# A nanobody against RpfG: reading the interface one side chain at a time

The target is RpfG, a cyclic di-GMP phosphodiesterase response regulator from a Thermoflexales bacterium.

Target, numbered sequentially from its first residue: MVDPISPSSQVQARILIVDDHPNTGFTLARILEGIRPPVEILIALNGQEALASVGAGVDILIVDYLMPDMTGLELIEQLRALPIRRPARTILISAHYSAELVELSQRVQVDDYLVKPVYPKQIRGLVEGVLCDLQSGKVKVATNESPADQGPSELNDAALEQIDVHEE

Starting binder, a nanobody, also numbered straight along the chain: QVQLVQSGGGLVQAGGSLRLSCAASVRLSSSYVVGWYRQAPGKQRELVADILGSGTTKYADSGKGRFTISRDNAKNTVYLQMNRLKPEDTAVYYCHAVSLRNITDGAWGQGTQVTVSS

Co-folded model of the target and the binder:
Amino acid sequence: MVDPISPSSQVQARILIVDDHPNTGFTLARILEGIRPPVEILIALNGQEALASVGAGVDILIVDYLMPDMTGLELIEQLRALPIRRPARTILISAHYSAELVELSQRVQVDDYLVKPVYPKQIRGLVEGVLCDLQSGKVKVATNESPADQGPSELNDAALEQIDVHEE
Amino acid sequence: QVQLVQSGGGLVQAGGSLRLSCAASVRLSSSYVVGWYRQAPGKQRELVADILGSGTTKYADSGKGRFTISRDNAKNTVYLQMNRLKPEDTAVYYCHAVSLRNITDGAWGQGTQVTVSS
């Protein structure tokens, strides 16, 4: 794989950002620009736009909890009900901590729960880690148990603790 | 406001089976997460199984491989099939539904006793 023209480069990782504040989506997209491997970034302003944008599916969903038409939890479940590929990683962003929301996020099996403000290094590091795991998981083919390349053994998906680092 | 009515339960010998039912007063489509909890005397209420609107299920280790949660959308009913019951499964079982749209607006069923004799 000398060039990004491998099979995975045609099916690049697709990231869907859903937030009813356009500046938030643009800012997150800028933070994620240039990340490797190359990504396609989709921005939606509400749940209905997100559902219309997913096509055959997205690999990473970054969604705000409160949106005008539905909650981020509702969107996650509606995407799972579609006959399309499910996100490998779901990241829920909320304006504030709520014990009820944390508990329900765990039951819905949200991968990461982040409280605003979301810092550039925090979200970039998280996404880079997910992309790394996706590359390994594709080689492992965890879905069919092919032993081509068993992937990450330490993927920590319990991100209910804030990743409140740095650089902002 | 959703109301939940439970049925099933009772006394069974170890190794036996029971099916618990939880019927909802409103449609429990993709907007609801429904789960079964249990509480033994002197213990905290603990999650036994969840079923999401998408059909995704989750099981506590204590019942994994023995318990099956399912939902019948036509009947607005969620079931917990419990096989190979053990005395340690003795508890009051509660179903719980919560809306993904309004997470503070959950409802509990009335509870049903399950007693497993040795």

Every structure and every binding outcome described here comes from computation, not from a laboratory measurement.

## The CDR2 turn beside E77 and R80

The first candidate carries S to G at position 54. This mutation, within the binding region of the binder, is predicted to disfavor binding to the target, and by a large margin. In the starting design, S54 sits in CDR2 and makes two kinds of hydrogen bond to the target's E77, one from its backbone and one from its side chain, while also resting against R80. With G54, the model no longer settles on a reliable placement of the binder, so there are no new contacts to trust. Glycine has no side chain to offer E77 or R80, which probably accounts for at least part of the loss. The starting design remains the working design.

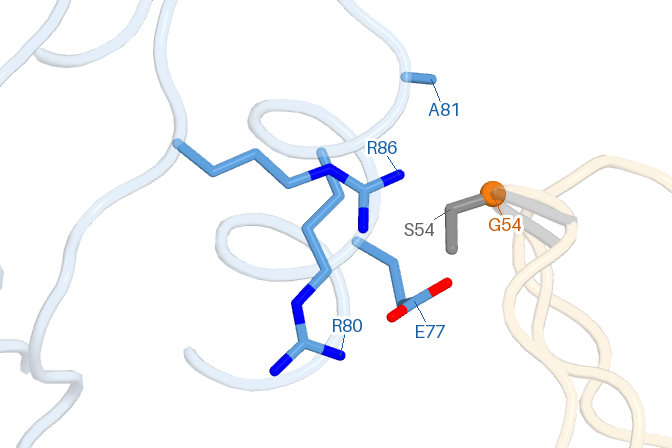
S54G in CDR2, laid onto the earlier design's pose, with the old side chain in gray, the new one in orange and the target's E77, R80, A81 and R86 in blue. Dashes in these pictures mark polar contacts in a single prediction; the text counts only contacts that most of the models share.

## The CDR3 arginine and the target's E74

The next candidate changes R to Y at position 101. With this mutation, binding comes out far weaker than for the working design, according to the prediction. R101 lies in CDR3, where its side chain forms a salt bridge with the target's E74, packs against that same residue, and hydrogen-bonds to the backbone of D69. Once tyrosine takes its place, the predicted complex loses any dependable arrangement. Tyrosine is large and polar but carries no positive charge, so it cannot replace the salt bridge to E74, a likely reason for the drop. R101 stays.

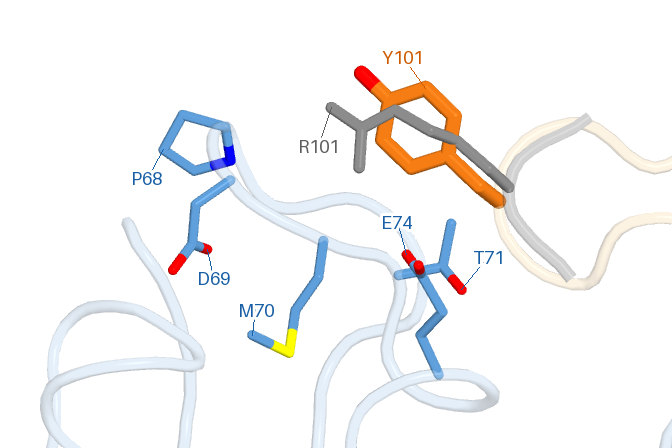
R101Y in CDR3, with the target's P68, D69, M70, T71 and E74.

The same position is then tried with L in place of R101. The leucine variant is modelled as engaging the target much less strongly than the working design does. It starts from the same contacts, the salt bridge and packing at E74 and the hydrogen bond to the D69 backbone, and again the model finds no placement it can stand behind. Leucine is uncharged and nonpolar, so it can supply neither the salt bridge nor the hydrogen bond. Two quite different replacements, one aromatic and one aliphatic, fare badly here, which fits the idea that the arginine's charge matters. The working design is still the starting one.

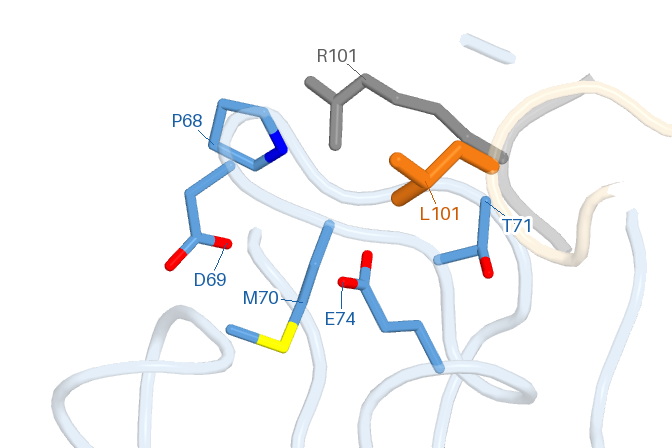
R101L in CDR3, with the target's P68, D69, M70, T71 and E74.

## CDR1 meets the same glutamate

The next candidate is S to N at position 31. Per the model, binding after this mutation moves upward relative to the working design, by a clear step. S31, in CDR1, had only a glancing contact with the target's E74. N31 hydrogen-bonds to E74 and packs against it. Asparagine is longer than serine and still polar, so it plausibly reaches the glutamate where serine falls short. It also gives E74 a second partner from the binder, alongside R101. N31 is carried forward, and the working design now differs from the start at this one position.

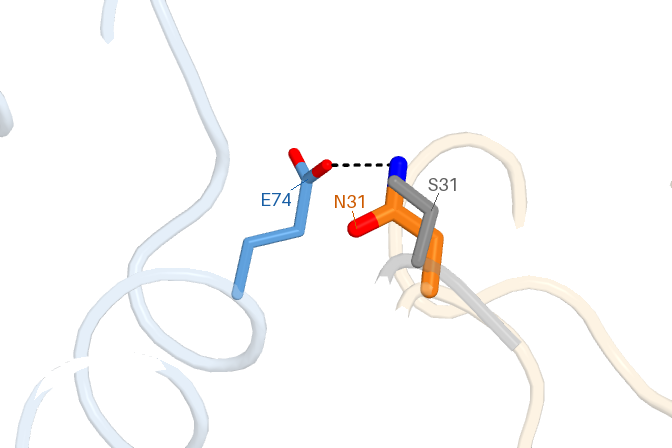
S31N in CDR1, with the target's E74.

## The far edge of CDR2

On top of N31, the next candidate changes K to Y at position 58. With this mutation, the predicted hold of the binder on the target tightens, again clearly. K58, near the end of CDR2, only brushed the target's Q106 and Q109. Y58 instead packs against P152, in a loop of the target. An aromatic ring is well suited to resting on a proline, and that new contact probably contributes to the gain. Y58 is kept, so the working design now holds both N31 and Y58.

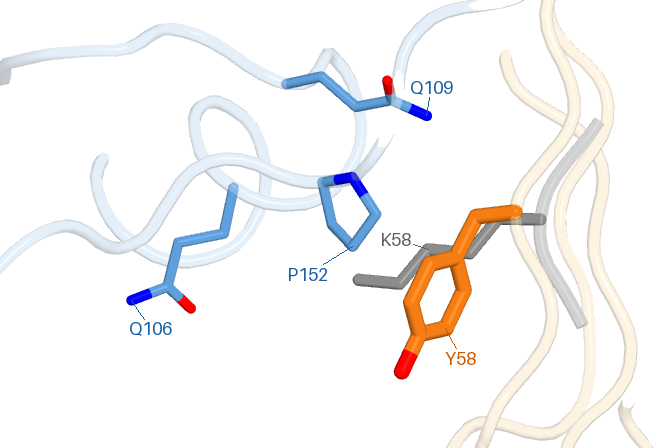
K58Y in CDR2, with the target's Q106, Q109 and P152.

## CDR3 residues near the contact surface

The next candidate is N to S at position 102. This mutation, within the binding region of the binder, is predicted to disfavor binding to the target, though not drastically. N102 sits in CDR3 between two residues that do touch the target, R101 and I103, but has no lasting contact of its own. S102 has none either. The contacts therefore don't explain the result; an indirect effect on the shape of the loop is possible, but nothing here shows it. N102 stays.

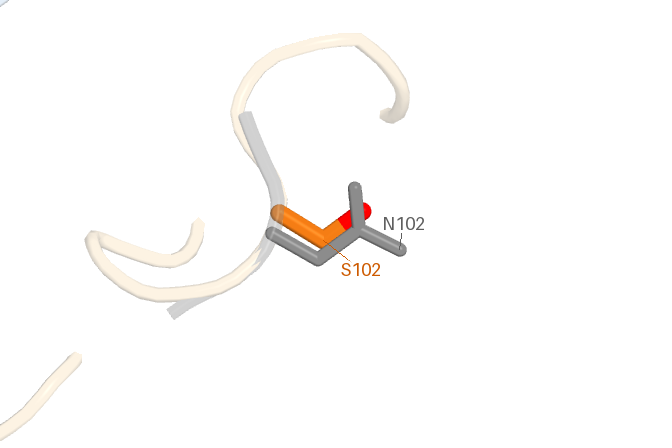
N102S in CDR3, where no target residue is close enough to be drawn.

Position 99 is next, changed from S to T. With this mutation, binding is predicted to come out weaker than for the working design. S99, also in CDR3, makes at most a passing contact with the target's L104, and T99 loses even that. So slight a contact is thin ground for an explanation, and the cause is best left open. The working design keeps S99.

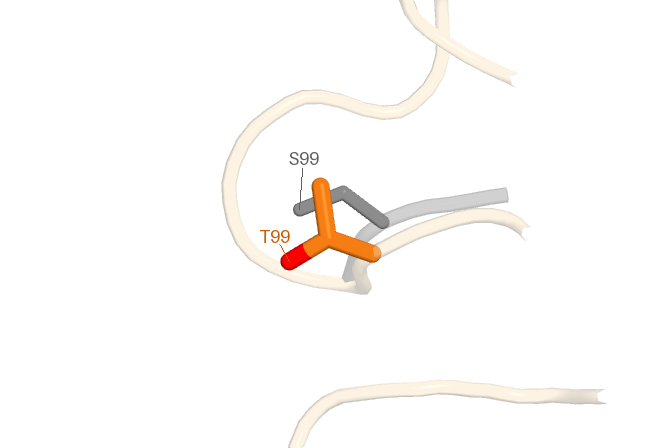
S99T in CDR3, where no target residue is close enough to be drawn.

## The middle of CDR2 against E77 and V108

The next candidate places Y at position 52, where the working design has L. The L52Y variant is modelled as engaging the target less strongly than the working design does. L52 packs on the target's E77 and V108. Y52 keeps both contacts, and its side chain adds a hydrogen bond to the backbone of R107. Elsewhere, Y58 gains packing on Q109 and I103 on Y65. But the whole pose shifts, and the binder gives up the N31 hydrogen bond to E74, the G53 backbone hydrogen bond to E77, and the packing of S54 on R80. The larger side chain may be what displaces its neighbors, so that a local gain is paid for across the interface. L52 remains.

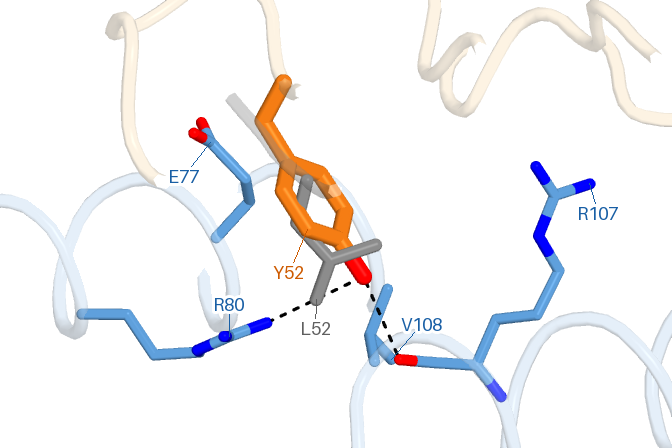
L52Y in CDR2, with the target's E77, R80, R107 and V108.

## The pocket around R107 and L104

The next candidate is H to W at position 96. Per the model, binding after this mutation moves sharply downward relative to the working design. H96, in CDR3, hydrogen-bonds to the target's R107. With W96, no trustworthy placement of the binder emerges, so the fate of that bond can't be read. Tryptophan is much bulkier than histidine, and the space beside R107 may not accommodate it. H96 is retained.

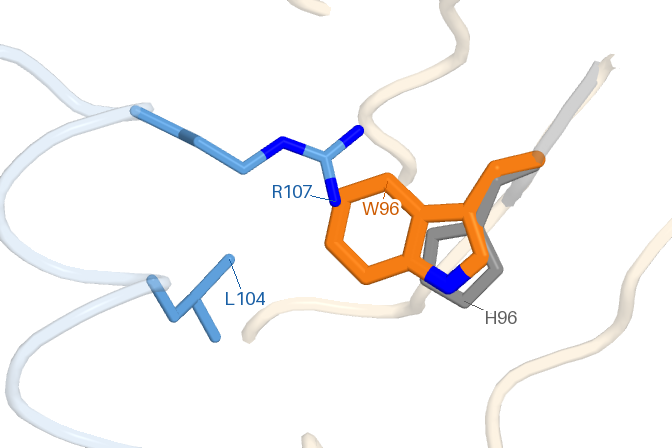
H96W in CDR3, laid onto the earlier design's pose, with the target's L104 and R107.

At position 98, the next candidate changes V to D. With this mutation, the predicted hold of the binder on the target loosens. V98, in CDR3, lightly touches L104 and R107 in the working design. D98 packs on L104 and forms a salt bridge with R107, which looks like an improvement on its own. At the same time, framework residue Y37 loses its hydrogen bond to R107. That arginine already has D50 as a charged partner, so a second acid may compete for it more than it adds. V98 stays.

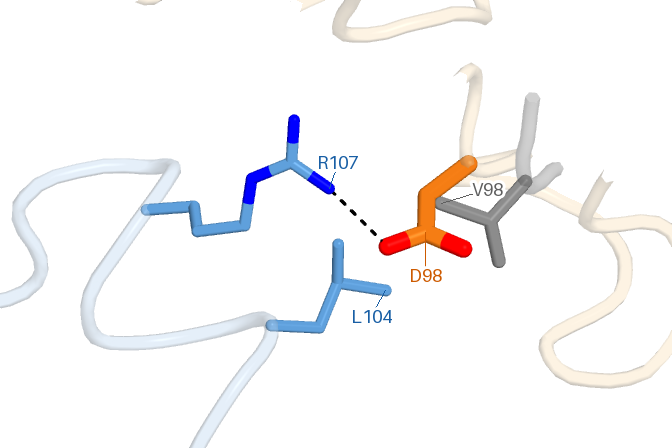
V98D in CDR3, with the target's L104 and R107.

## CDR2 revisited: positions 54 and 57

Position 54 returns, now changed from S to K. This mutation, within the binding region of the binder, is predicted to disfavor binding to the target strongly. The backbone hydrogen bond to E77 survives, but the side-chain one does not. K54 packs on E77 and A81 instead of R80, the pose shifts, and L52 loses its packing on V108. Lysine is much longer than serine, and its size may be what forces the binder to move. The working design keeps S54.

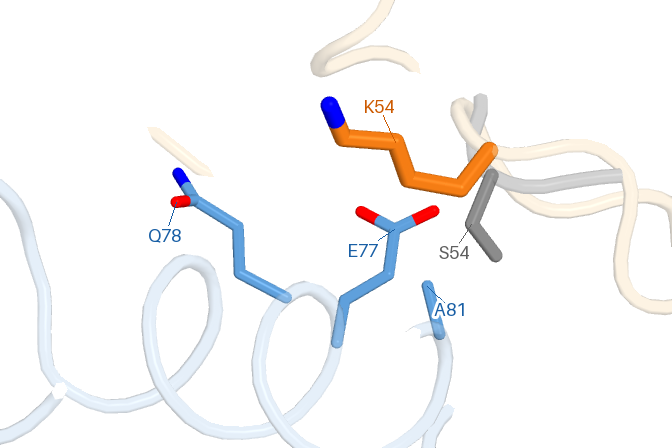
S54K in CDR2, with the old binder laid onto the new pose and the target's E77, Q78 and A81.

The next candidate is T to D at position 57. With this mutation, binding is predicted to come out far weaker than for the working design. T57 gives the target's Q109 a hydrogen bond from its backbone; D57 merely grazes that residue. Losing the bond is a plausible part of the cause, although the contacts don't show why a side-chain change should break a backbone interaction. T57 is kept.

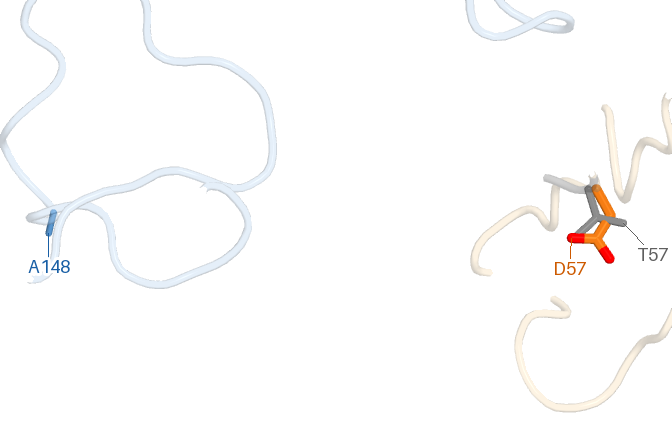
T57D in CDR2, with the target's A148.

## The acid facing R107

Position 50 is changed from D to E in the next candidate. The D50E variant is modelled as engaging the target much less strongly than the working design does. D50, in CDR2, forms a salt bridge with the target's R107. E50 preserves it and adds packing on the same arginine, yet the pose shifts. Glutamate has the same charge but is longer, so the extra length is the likely source of the trouble. D50 remains.

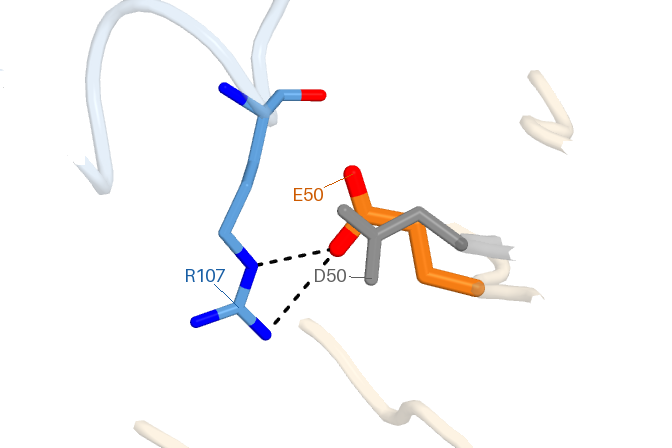
D50E in CDR2, with the target's R107.

The next candidate returns to CDR3, with V to F at position 98. Per the model, binding after this mutation moves far downward relative to the working design. V98 has only light contacts with L104 and R107, whereas F98 packs properly on L104. The pose shifts as well, bringing L47 and Y58 of the binder against R107. The ring is much larger than valine's side chain and may push the binder out of its preferred position. V98 is retained.

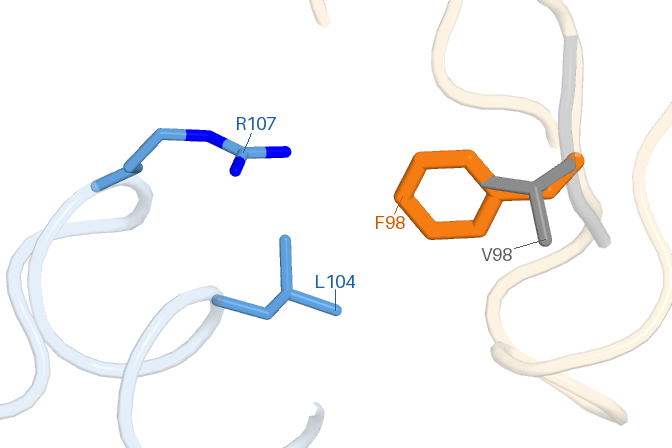
V98F in CDR3, with the old binder laid onto the new pose and the target's L104 and R107.

Position 50 is then changed from D to Y. With this mutation, the predicted hold of the binder on the target loosens greatly. The salt bridge from D50 to R107 is the contact at stake, and with Y50 the model gives no placement worth interpreting. Tyrosine has no negative charge to pair with the arginine, which probably matters. D50 stays.

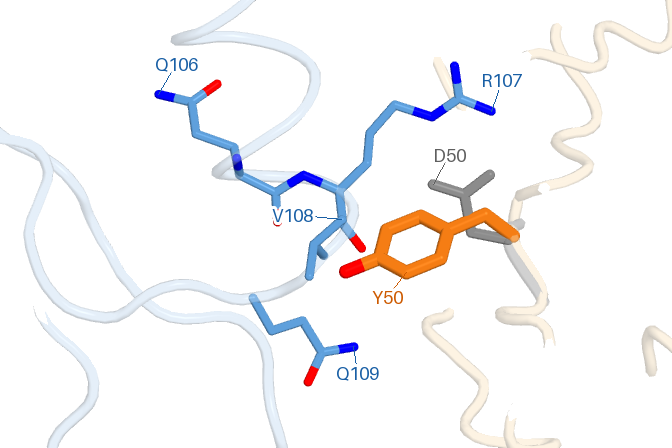
D50Y in CDR2, laid onto the earlier design's pose, with the target's Q106, R107, V108 and Q109.

## The assembled interface

The best design overall is the starting nanobody with N31 and Y58, predicted to bind better than the start.

Final design: QVQLVQSGGGLVQAGGSLRLSCAASVRLSSNYVVGWYRQAPGKQRELVADILGSGTTYYADSGKGRFTISRDNAKNTVYLQMNRLKPEDTAVYYCHAVSLRNITDGAWGQGTQVTVSS

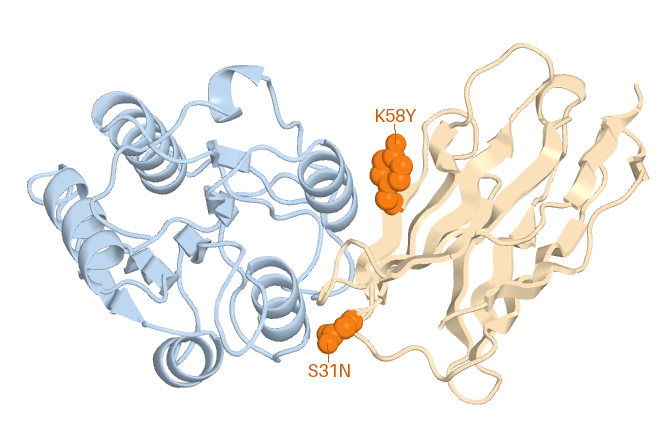
The whole final complex, with the target in pale blue, the binder in pale orange and the side chains that differ from the start as orange spheres.

## What this target wants from a binder

The predictions favor charge matched to charge at two places. Position 101 calls for arginine, facing E74 and the D69 backbone, and neither tyrosine nor leucine substitutes for it. Position 50 calls for a short acid facing R107: glutamate keeps the charge but not the predicted binding, and tyrosine keeps neither.

Position 31 favors a polar side chain long enough to reach E74, as asparagine does, and position 58 favors an aromatic one that can lie on P152. In CDR2, a small hydroxyl side chain suits position 54 beside E77 and R80, where both glycine and lysine fare badly. Leucine suits position 52 better than tyrosine, and threonine suits position 57 better than aspartate.

In CDR3, histidine is preferred to tryptophan at position 96, and valine to aspartate or phenylalanine at position 98. S99 and N102 are also best left alone, for reasons the contacts don't reveal. L100 and I103 pack on the target's helices, including L104, but were never varied, so their importance is only inferred.

The main thing to avoid is judging a mutation by its own new contact. Y52, D98, E50 and F98 each gain one, yet all are predicted to weaken binding.